The chemical problem posed by this NUDIX domain-containing protein from Planctomycetota was how to cover a mixed surface: a sheet bearing methionines and phenylalanines, flanked by histidines and acidic residues. A binder had to bury the greasy parts without stranding polar groups.

Target sequence: MNELPHKIAVLCYLYDHAGRVLLLHRRQMPNAGMYSPIGGKLHESEGEGPHECALREIEEEIGLALSYDEIHLTGIVTERAYEHQTHWMMFLFEVTRPVRHDELKWTEFREGVLEWVPLEDVPGLDIPSTDREVMWPLVQQHRGGGFFMAHIDWGADELSWRLVESSQAE

Starting minibinder: MTRVKIIKVGKLYLILILGENVAQVLILFRKNGKLELYSFKFKDTDLSEEELIEIAKKLYKEVTGEDFPEIERYEVDS

Here is the predicted structure of the unmutated complex.
Amino acid sequence: MNELPHKIAVLCYLYDHAGRVLLLHRRQMPNAGMYSPIGGKLHESEGEGPHECALREIEEEIGLALSYDEIHLTGIVTERAYEHQTHWMMFLFEVTRPVRHDELKWTEFREGVLEWVPLEDVPGLDIPSTDREVMWPLVQQHRGGGFFMAHIDWGADELSWRLVESSQAE
Amino acid sequence: MTRVKIIKVGKLYLILILGENVAQVLILFRKNGKLELYSFKFKDTDLSEEELIEIAKKLYKEVTGEDFPEIERYEVDS
């Protein structure tokens, strides 16, 4: 097994006016019972770009149609050999305006239940270790127009990671 | 099977998403302090990684007016 496949996804972080983030309380594997931001895989066979994917996934999952001007690429995270099966490349987006709770067309769908979670409560939720150790802290540190790149490596069955790029909003 | 390559070239990143029937080239760079991501796709192609890099060099020059920087590799897969 000299080569693992790559998968490419977006993660989308939406905030309300009152210090909450939108998370999906997942009902399906993988990570059933855990919380994650909304998102999904690129339609790679169609050449879908990361921005197009983010807009599509937000509209599909919560019914909200946003424009390019309302999303910001805040991070790129690469993950080597997750579960010894897959390399991942994840494009992380933030929505650049507050989202009202009534802009969600529904709160439950096949993949789980959408919940508005106070930011201070997120570390206490059941979230994947890579979110806890890498992505959530970095997203919060760069919120408001910043950008980061990070690399996660599962080499010896332990998570290691490093910050590759970091910049704040201009 | 999709493969992804990230190549650091000076201050920019070239991201190759190499699928079976579609290749996508992403160019991540700063222009006037602002982060830009340009995406180009090529359908029904058997272009090699080397050919895609050469196309990326041309596209970078067309967009920025500057020659492509010397390639430095940053490996994110194996």
């Amino acid at each position: 097994m000299n080569e693992l496949p790559h998968k490419i996804a977006v993660l989308c972080y939406l905030y309300d006016h009152a210090g909450r983030v939108l998370l999906l309380h997942r009902r399906q594997m993988p990570n059933a019972g855990m919380y994650s931001p909304i998102g999904g895989k690129l339609h790679e066979s169609e050449g879908e770009g990361p921005h197009e994917c983010a807009l599509r996934e937000i509209e599909e999952e919560i019914g909200l149609a946003l424009s390019y001007d309302e999303i910001h690429l805040t991070g790129i995270v690469t993950e080597r050999a997750y579960e010894h099966q897959t390399h991942w490349m994840m494009f992380l987006f933030e929505v650049t305006r507050p989202v009202r709770h009534d802009e969600l067309k529904w709160t439950e769908f096949r993949e789980g239940v959408l919940e508005w979670v106070p930011l201070e409560d997120v570390p206490g939720l059941d979230i994947p270790s890579t979110d806890r150790e890498v992505m959530w802290p970095l997203v919060q540190q760069h919120r408001g127009g910043g950008f980061f790149m990070a690399h996660i490596d599962w080499g010896a069955d332990e998570l290691s990671w490093r910050l590759v790029e970091s910049s704040q909003a201009e | 099977m999709t493969r992804v390559k990230i190549i650091k070239v000076g201050k920019l990143y070239l991201i190759l998403i190499l699928g079976e029937n579609v290749a996508q080239v992403l160019i991540l760079f700063r222009k006037n302090g602002k982060l830009e991501l340009y995406s180009f796709k090529f359908k029904d192609t058997d272009l090699s990684e080397e050919e895609l890099i050469e196309i990326a060099k041309k596209l970078y020059k067309e967009v920025t007016g500057e020659d492509f920087p010397e390639i430095e590799r940053y490996e994110v897969d194996s």

Every structure and binding outcome here came from computation rather than measurement.

The starting binder laid its strands across the site, with I15, L26, L28 and L37 against the target's M89, F91, F147 and P50. A script chose the substitutions, and each design was compared with the incumbent, the best so far.

With L28M and L37V, the modelled complex seemed much more loosely bound. The binder's M28 kept target F147 and reached L73 and I76, but the shorter V37 gave up target P50, holding only H51. The binder's Y74 also lost its hydrogen bond to target R162. Uncovering the proline may have outweighed the methionine's extra reach.

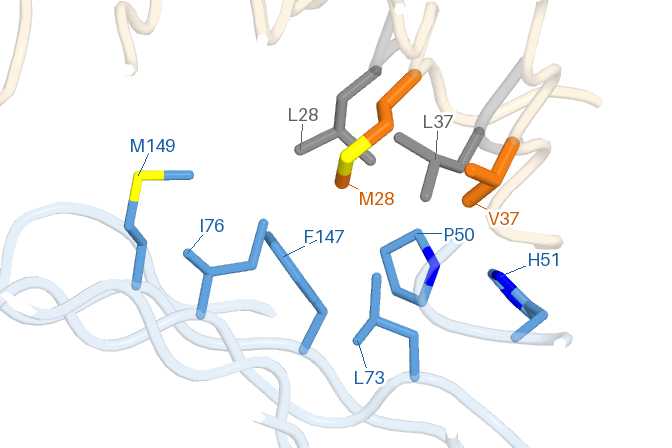
L28M and L37V near target P50, H51 and F147, with old side chains gray, new ones orange and target residues blue. The close-ups each come from a single predicted structure, whose polar contacts are dashed; the text goes by what most predictions agree on, which may be fewer bonds.

M1G with L26M gave a predicted loss in affinity. Methionine at 26 retained the leucine's partners, target P50 and F91. Glycine, however, abandoned target E3 and P5, and the neighbouring T2 lost its backbone hydrogen bond to target H6. A frayed binder terminus was one plausible cause, a more flexible side chain at 26 another.

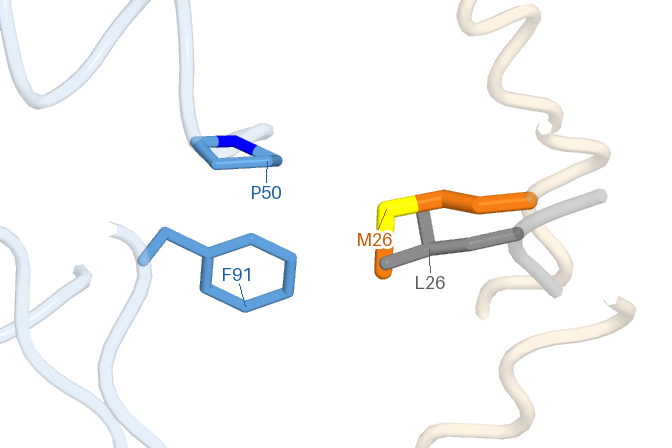
L26M beside target P50 and F91.

The computed outcome for E75L and S78N, against the incumbent, was a wash. Neither original residue had a steady partner. L75 now grazed target M149, R162 and V164, and N78 met target H6, but the binder's Y74 let go of R162 and V164, perhaps cancelling any benefit.

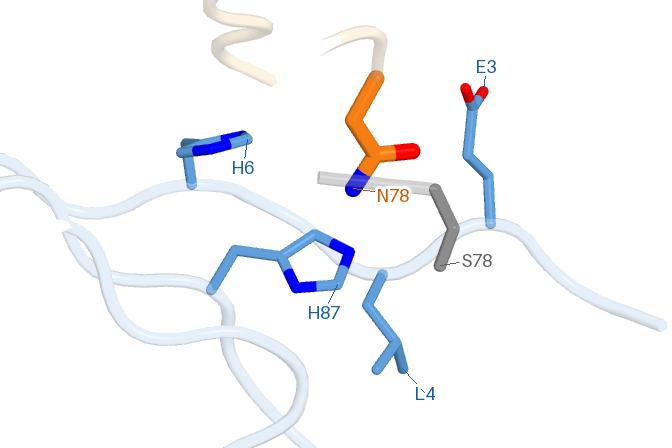
S78N near target H6 and H87, with the old binder laid onto the new pose.

There was reason to expect that K41P and V76T made binding stronger, and this design became the incumbent. Proline sat against target G47 as lysine had, while threonine only brushed target T78 and H151, where valine had packed, and R80. Elsewhere, the binder's V22 gained target S45 and L37 gained L73, although Y74 lost R162. Proline restricts the backbone and may have settled its strand, but neither substitution was tested alone.

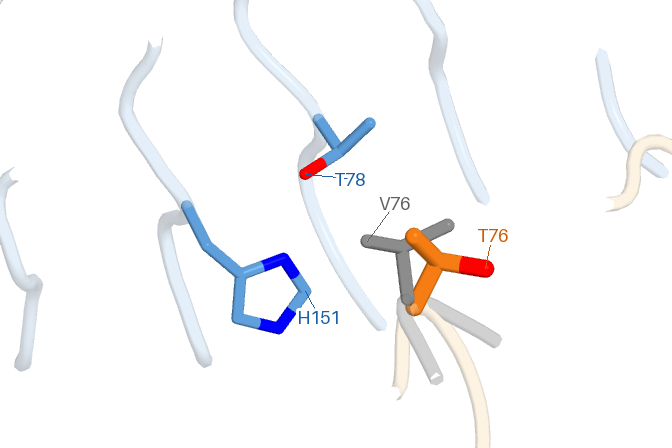
V76T beside target T78 and H151.

With N21E and Q24I, the predicted complex seemed far more loosely bound, and the binder adopted a different pose. Position 21 had no steady contact before or after. Q24 had hydrogen-bonded to the backbone of target E48, which an isoleucine side chain cannot do, and I24 found no replacement partner.

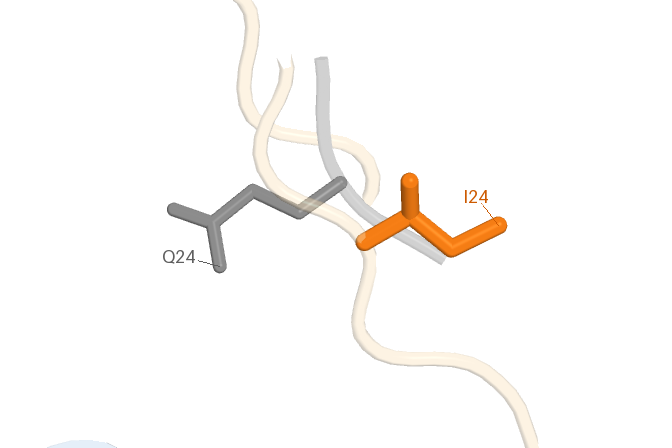
Q24I, with the old binder laid onto the new pose and no target residue close enough to draw.

N21E paired with S78N brought no real change in predicted affinity. E21 skimmed target S45, and N78 dropped the serine's faint contact with target R80. Since N21E was tolerated here, Q24I became the likelier cause of the preceding loss.

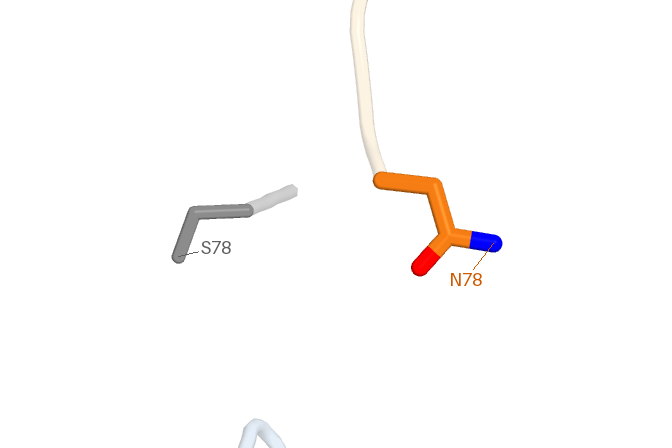
S78N, with the old binder laid onto the new pose and no target residue within drawing range.

For S39T and T76V, the modelled outcome was essentially a draw. Position 39 shifted its light touch from target G49 to P50, and position 76 from target T78, R80 and H151 to R162 and V164. Marginal contacts had been traded for others equally marginal.

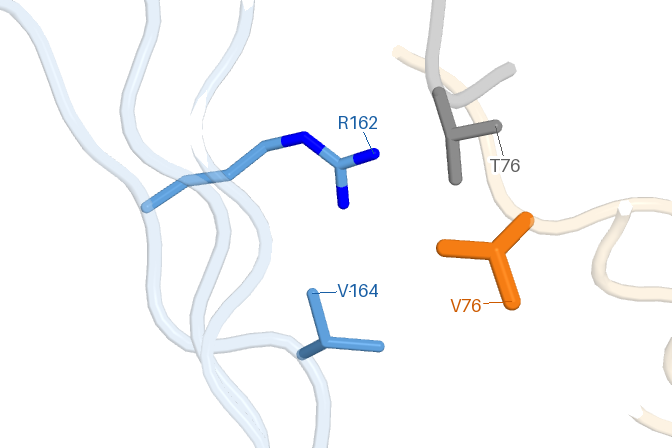
T76V near target R162 and V164, with the old binder laid onto the new pose.

L26R and Y74N were expected to make binding much weaker. Arginine kept target P50 but lost F91, and it hydrogen-bonded to the backbone of target E48 while the binder's Q24 lost that bond. N74 surrendered the tyrosine's packing on target M149 and V164. A new salt bridge from binder R3 to target E3 apparently could not repay the lost hydrophobic contact.

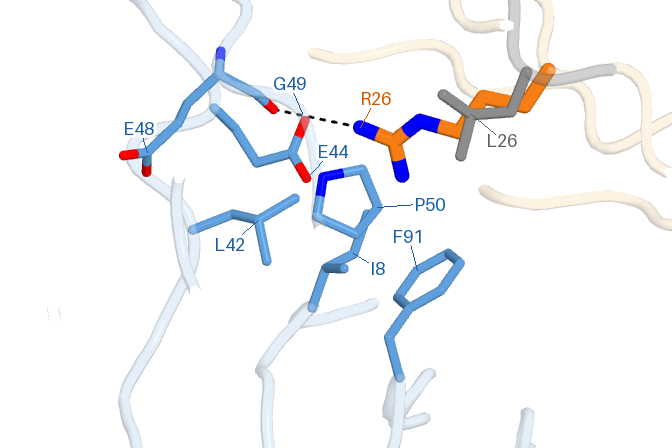
L26R among target E48, P50 and F91.

With L28E and G33T, the computed complex seemed much less tightly bound. Leucine had rested on target F147, whereas glutamate scarcely reached it, and T33 lost the glycine's slight contact with target E170. The binder's R30 also lost its hydrogen bond to target S167. A carboxylate is costly to desolvate and was probably a poor match for the phenylalanine's surroundings.

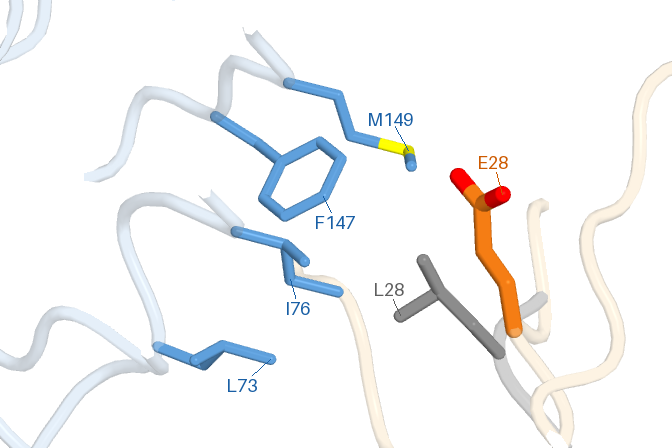
L28E near target L73, I76, F147 and M149.

Y13L with L37Y left predicted affinity about level. L13 kept target M149 but lost the tyrosine's packing and hydrogen bond with E165, while Y37 held target P50 and H51 but not L73 or F91. The binder's R30 formed a salt bridge with E165, and its I6 and K8 picked up target M149 and V164, which may have compensated.

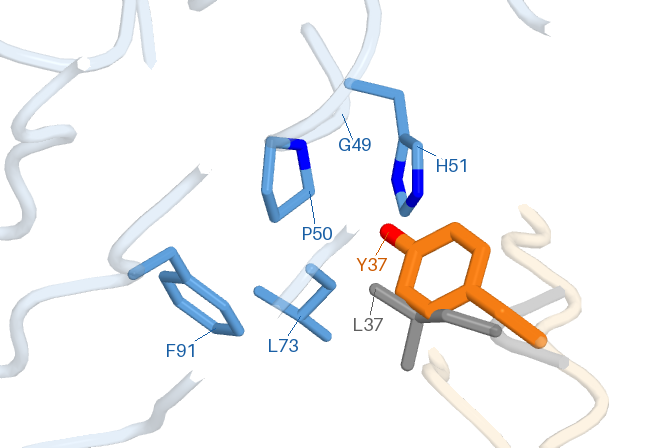
L37Y beside target P50, H51, L73 and F91.

The predicted outcome for Y38E and T76V was a wash. Position 38 made no steady target contact as either residue, and valine swapped the threonine's glancing contacts for one with target R162. The binder's K43 gained a hydrogen bond to the backbone of target E46, without evident benefit.

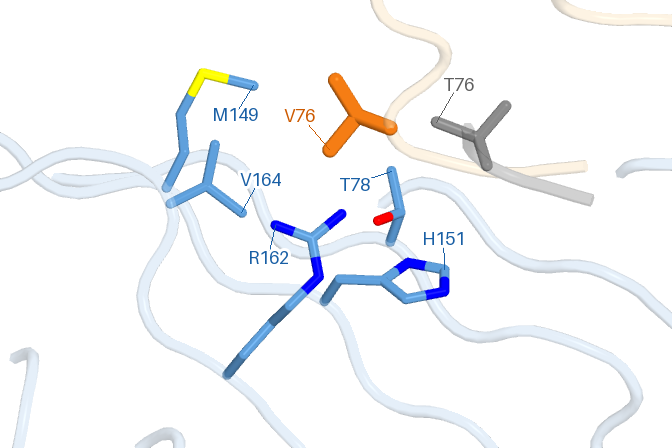
T76V near target T78, H151 and R162.

There was reason to expect that V4T and L28E made binding far weaker. Threonine preserved the valine's backbone bond to target H6 and its packing on I8 and M89, exchanging packing on H6 for another hydrogen bond. E28 again all but left target F147, and binder R30 again lost target S167; binder L26 also lost target F91. A second large loss with a different companion pointed to L28E.

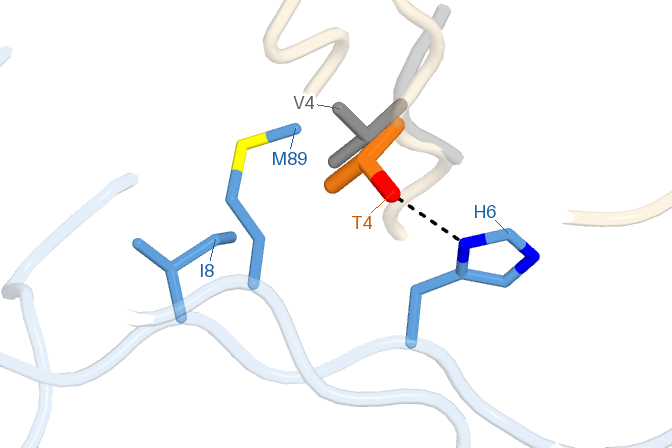
V4T beside target H6, I8 and M89.

With Y13H and P41I, the modelled complex seemed more loosely bound. Histidine reproduced the tyrosine's contacts with target M149 and E165, hydrogen bond included, and isoleucine still lay on target G47, so the direct contacts did not explain the result. Binder L37 and K43 did lose target L73 and E46, possibly reflecting removal of the proline's constraint.

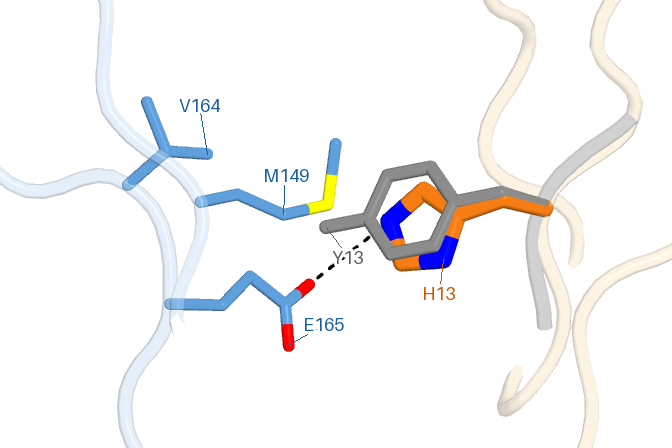
Y13H beside target M149, V164 and E165.

L37F with D77I produced no appreciable change in computed affinity. Phenylalanine kept all the leucine's partners, target P50, H51, L73 and F91, while position 77 moved from target H6 to V164. The patch around P50 seemed to accept a ring without rewarding it.

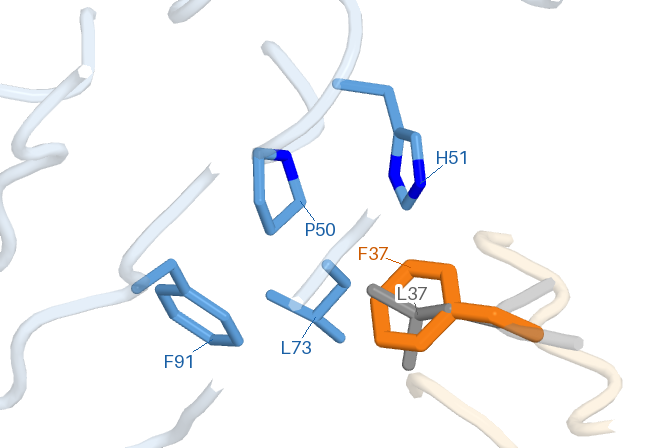
L37F against target P50, H51, L73 and F91.

For L26K and D77N, the predicted outcome was a heavy loss. Like arginine, lysine retained target P50 but lost F91, and the binder's Q24 again lost its bond to target E48. N77 lost the aspartate's contact with target H6. Since replacing D77 had just been tolerated, suspicion fell mainly on the charge at 26.

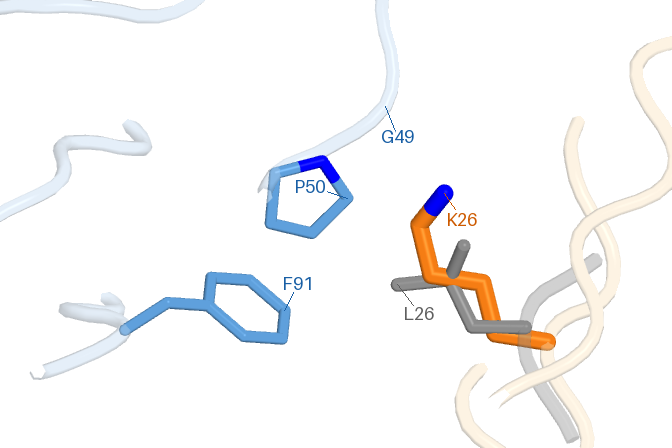
L26K near target G49, P50 and F91.

I15Q and D77G were expected to weaken binding. Isoleucine had spanned target M89 and F91, whereas glutamine held only M89. Glycine left target H6 and merely brushed R80. An amide in that hydrophobic patch was a plausible liability, though glycine could also have loosened the binder's last strand.

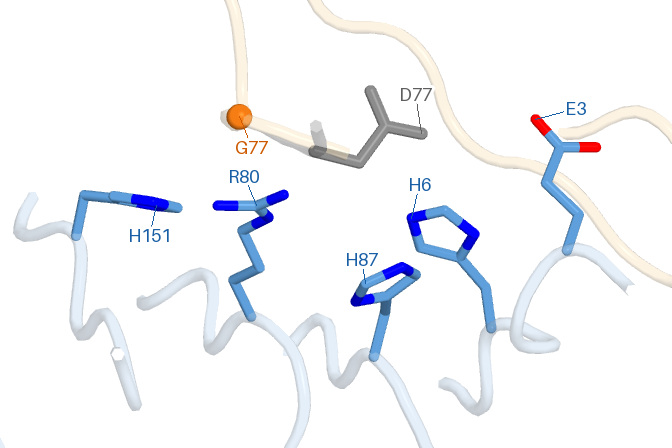
D77G near target H6, R80 and H87.

With L26H and Y74N, the predicted complex seemed far more loosely bound. Histidine kept target P50 but not F91, which the binder's I15 also lost, and N74 again left target M149 and V164. Every polar replacement at 26 had now lost F91, although Y74N's share of the damage could not be separated.

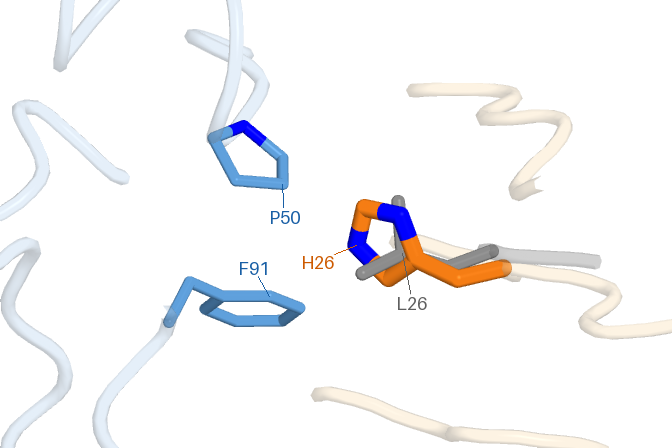
L26H beside target P50 and F91.

V9A with T76V gave a predicted gain in affinity, and this design became the incumbent. Position 9 had no steady target contact either way, while valine at 76 packed on target T78, which threonine had only grazed. Binder E75 gained a salt bridge to target R162, I17 reached target M89, and K43 bonded to the backbone of target E46. Against that, binder V4 lost its backbone bond to target H6, K8 its salt bridge to E165, and I15 its contact with F91. Because T76V had twice featured in neutral designs, V9A may have helped indirectly, but it was never isolated.

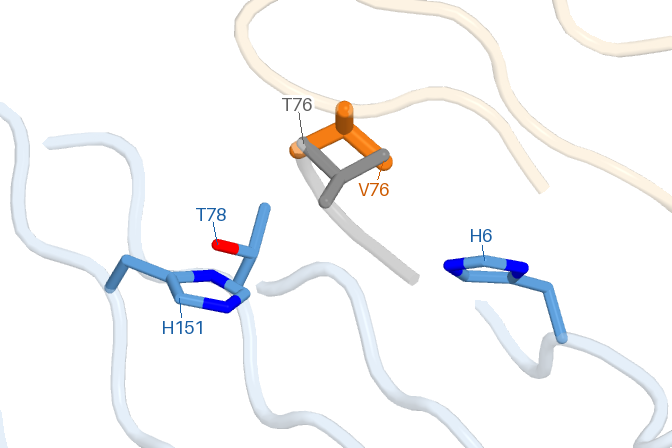
T76V near target H6, T78 and H151.

That design was the best overall, with a confidently modelled interface and a large predicted improvement on the start. It carried only V9A and K41P, position 76 having returned to valine.

Final sequence: MTRVKIIKAGKLYLILILGENVAQVLILFRKNGKLELYSFPFKDTDLSEEELIEIAKKLYKEVTGEDFPEIERYEVDS

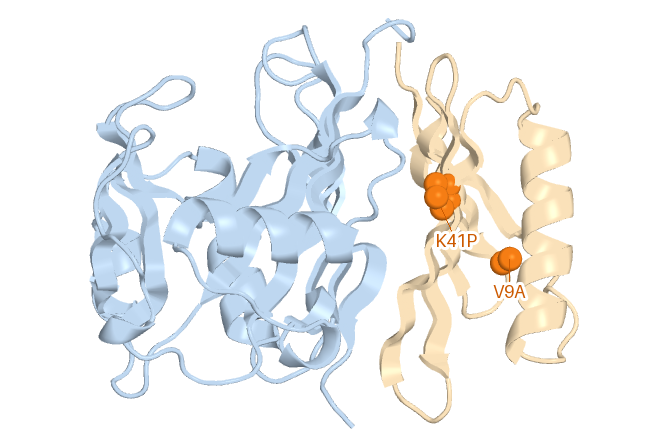
The final complex, with the target pale blue, the binder pale orange and side chains that differ from the start as orange spheres.

The predictions favored a hydrophobic centre on the binder: leucine at 26 over target P50 and F91, leucine at 28 on F147, isoleucine at 15 on M89, and leucine or an aromatic at 37 over P50 and H51. Around it, they favored glutamine at 24 bonding to the target's E48 backbone, and the winning combination of proline at 41, alanine at 9 and valine at 76. The binder's T2, Y13 and R30 supplied rim hydrogen bonds, though Y13's appeared replaceable. Charged or polar side chains at 26 and 28, and isoleucine at 24, were the clearest things to avoid. Since substitutions always came in pairs, the case was less certain against valine at 37, glutamine at 15, asparagine at 74 and glycine at 1.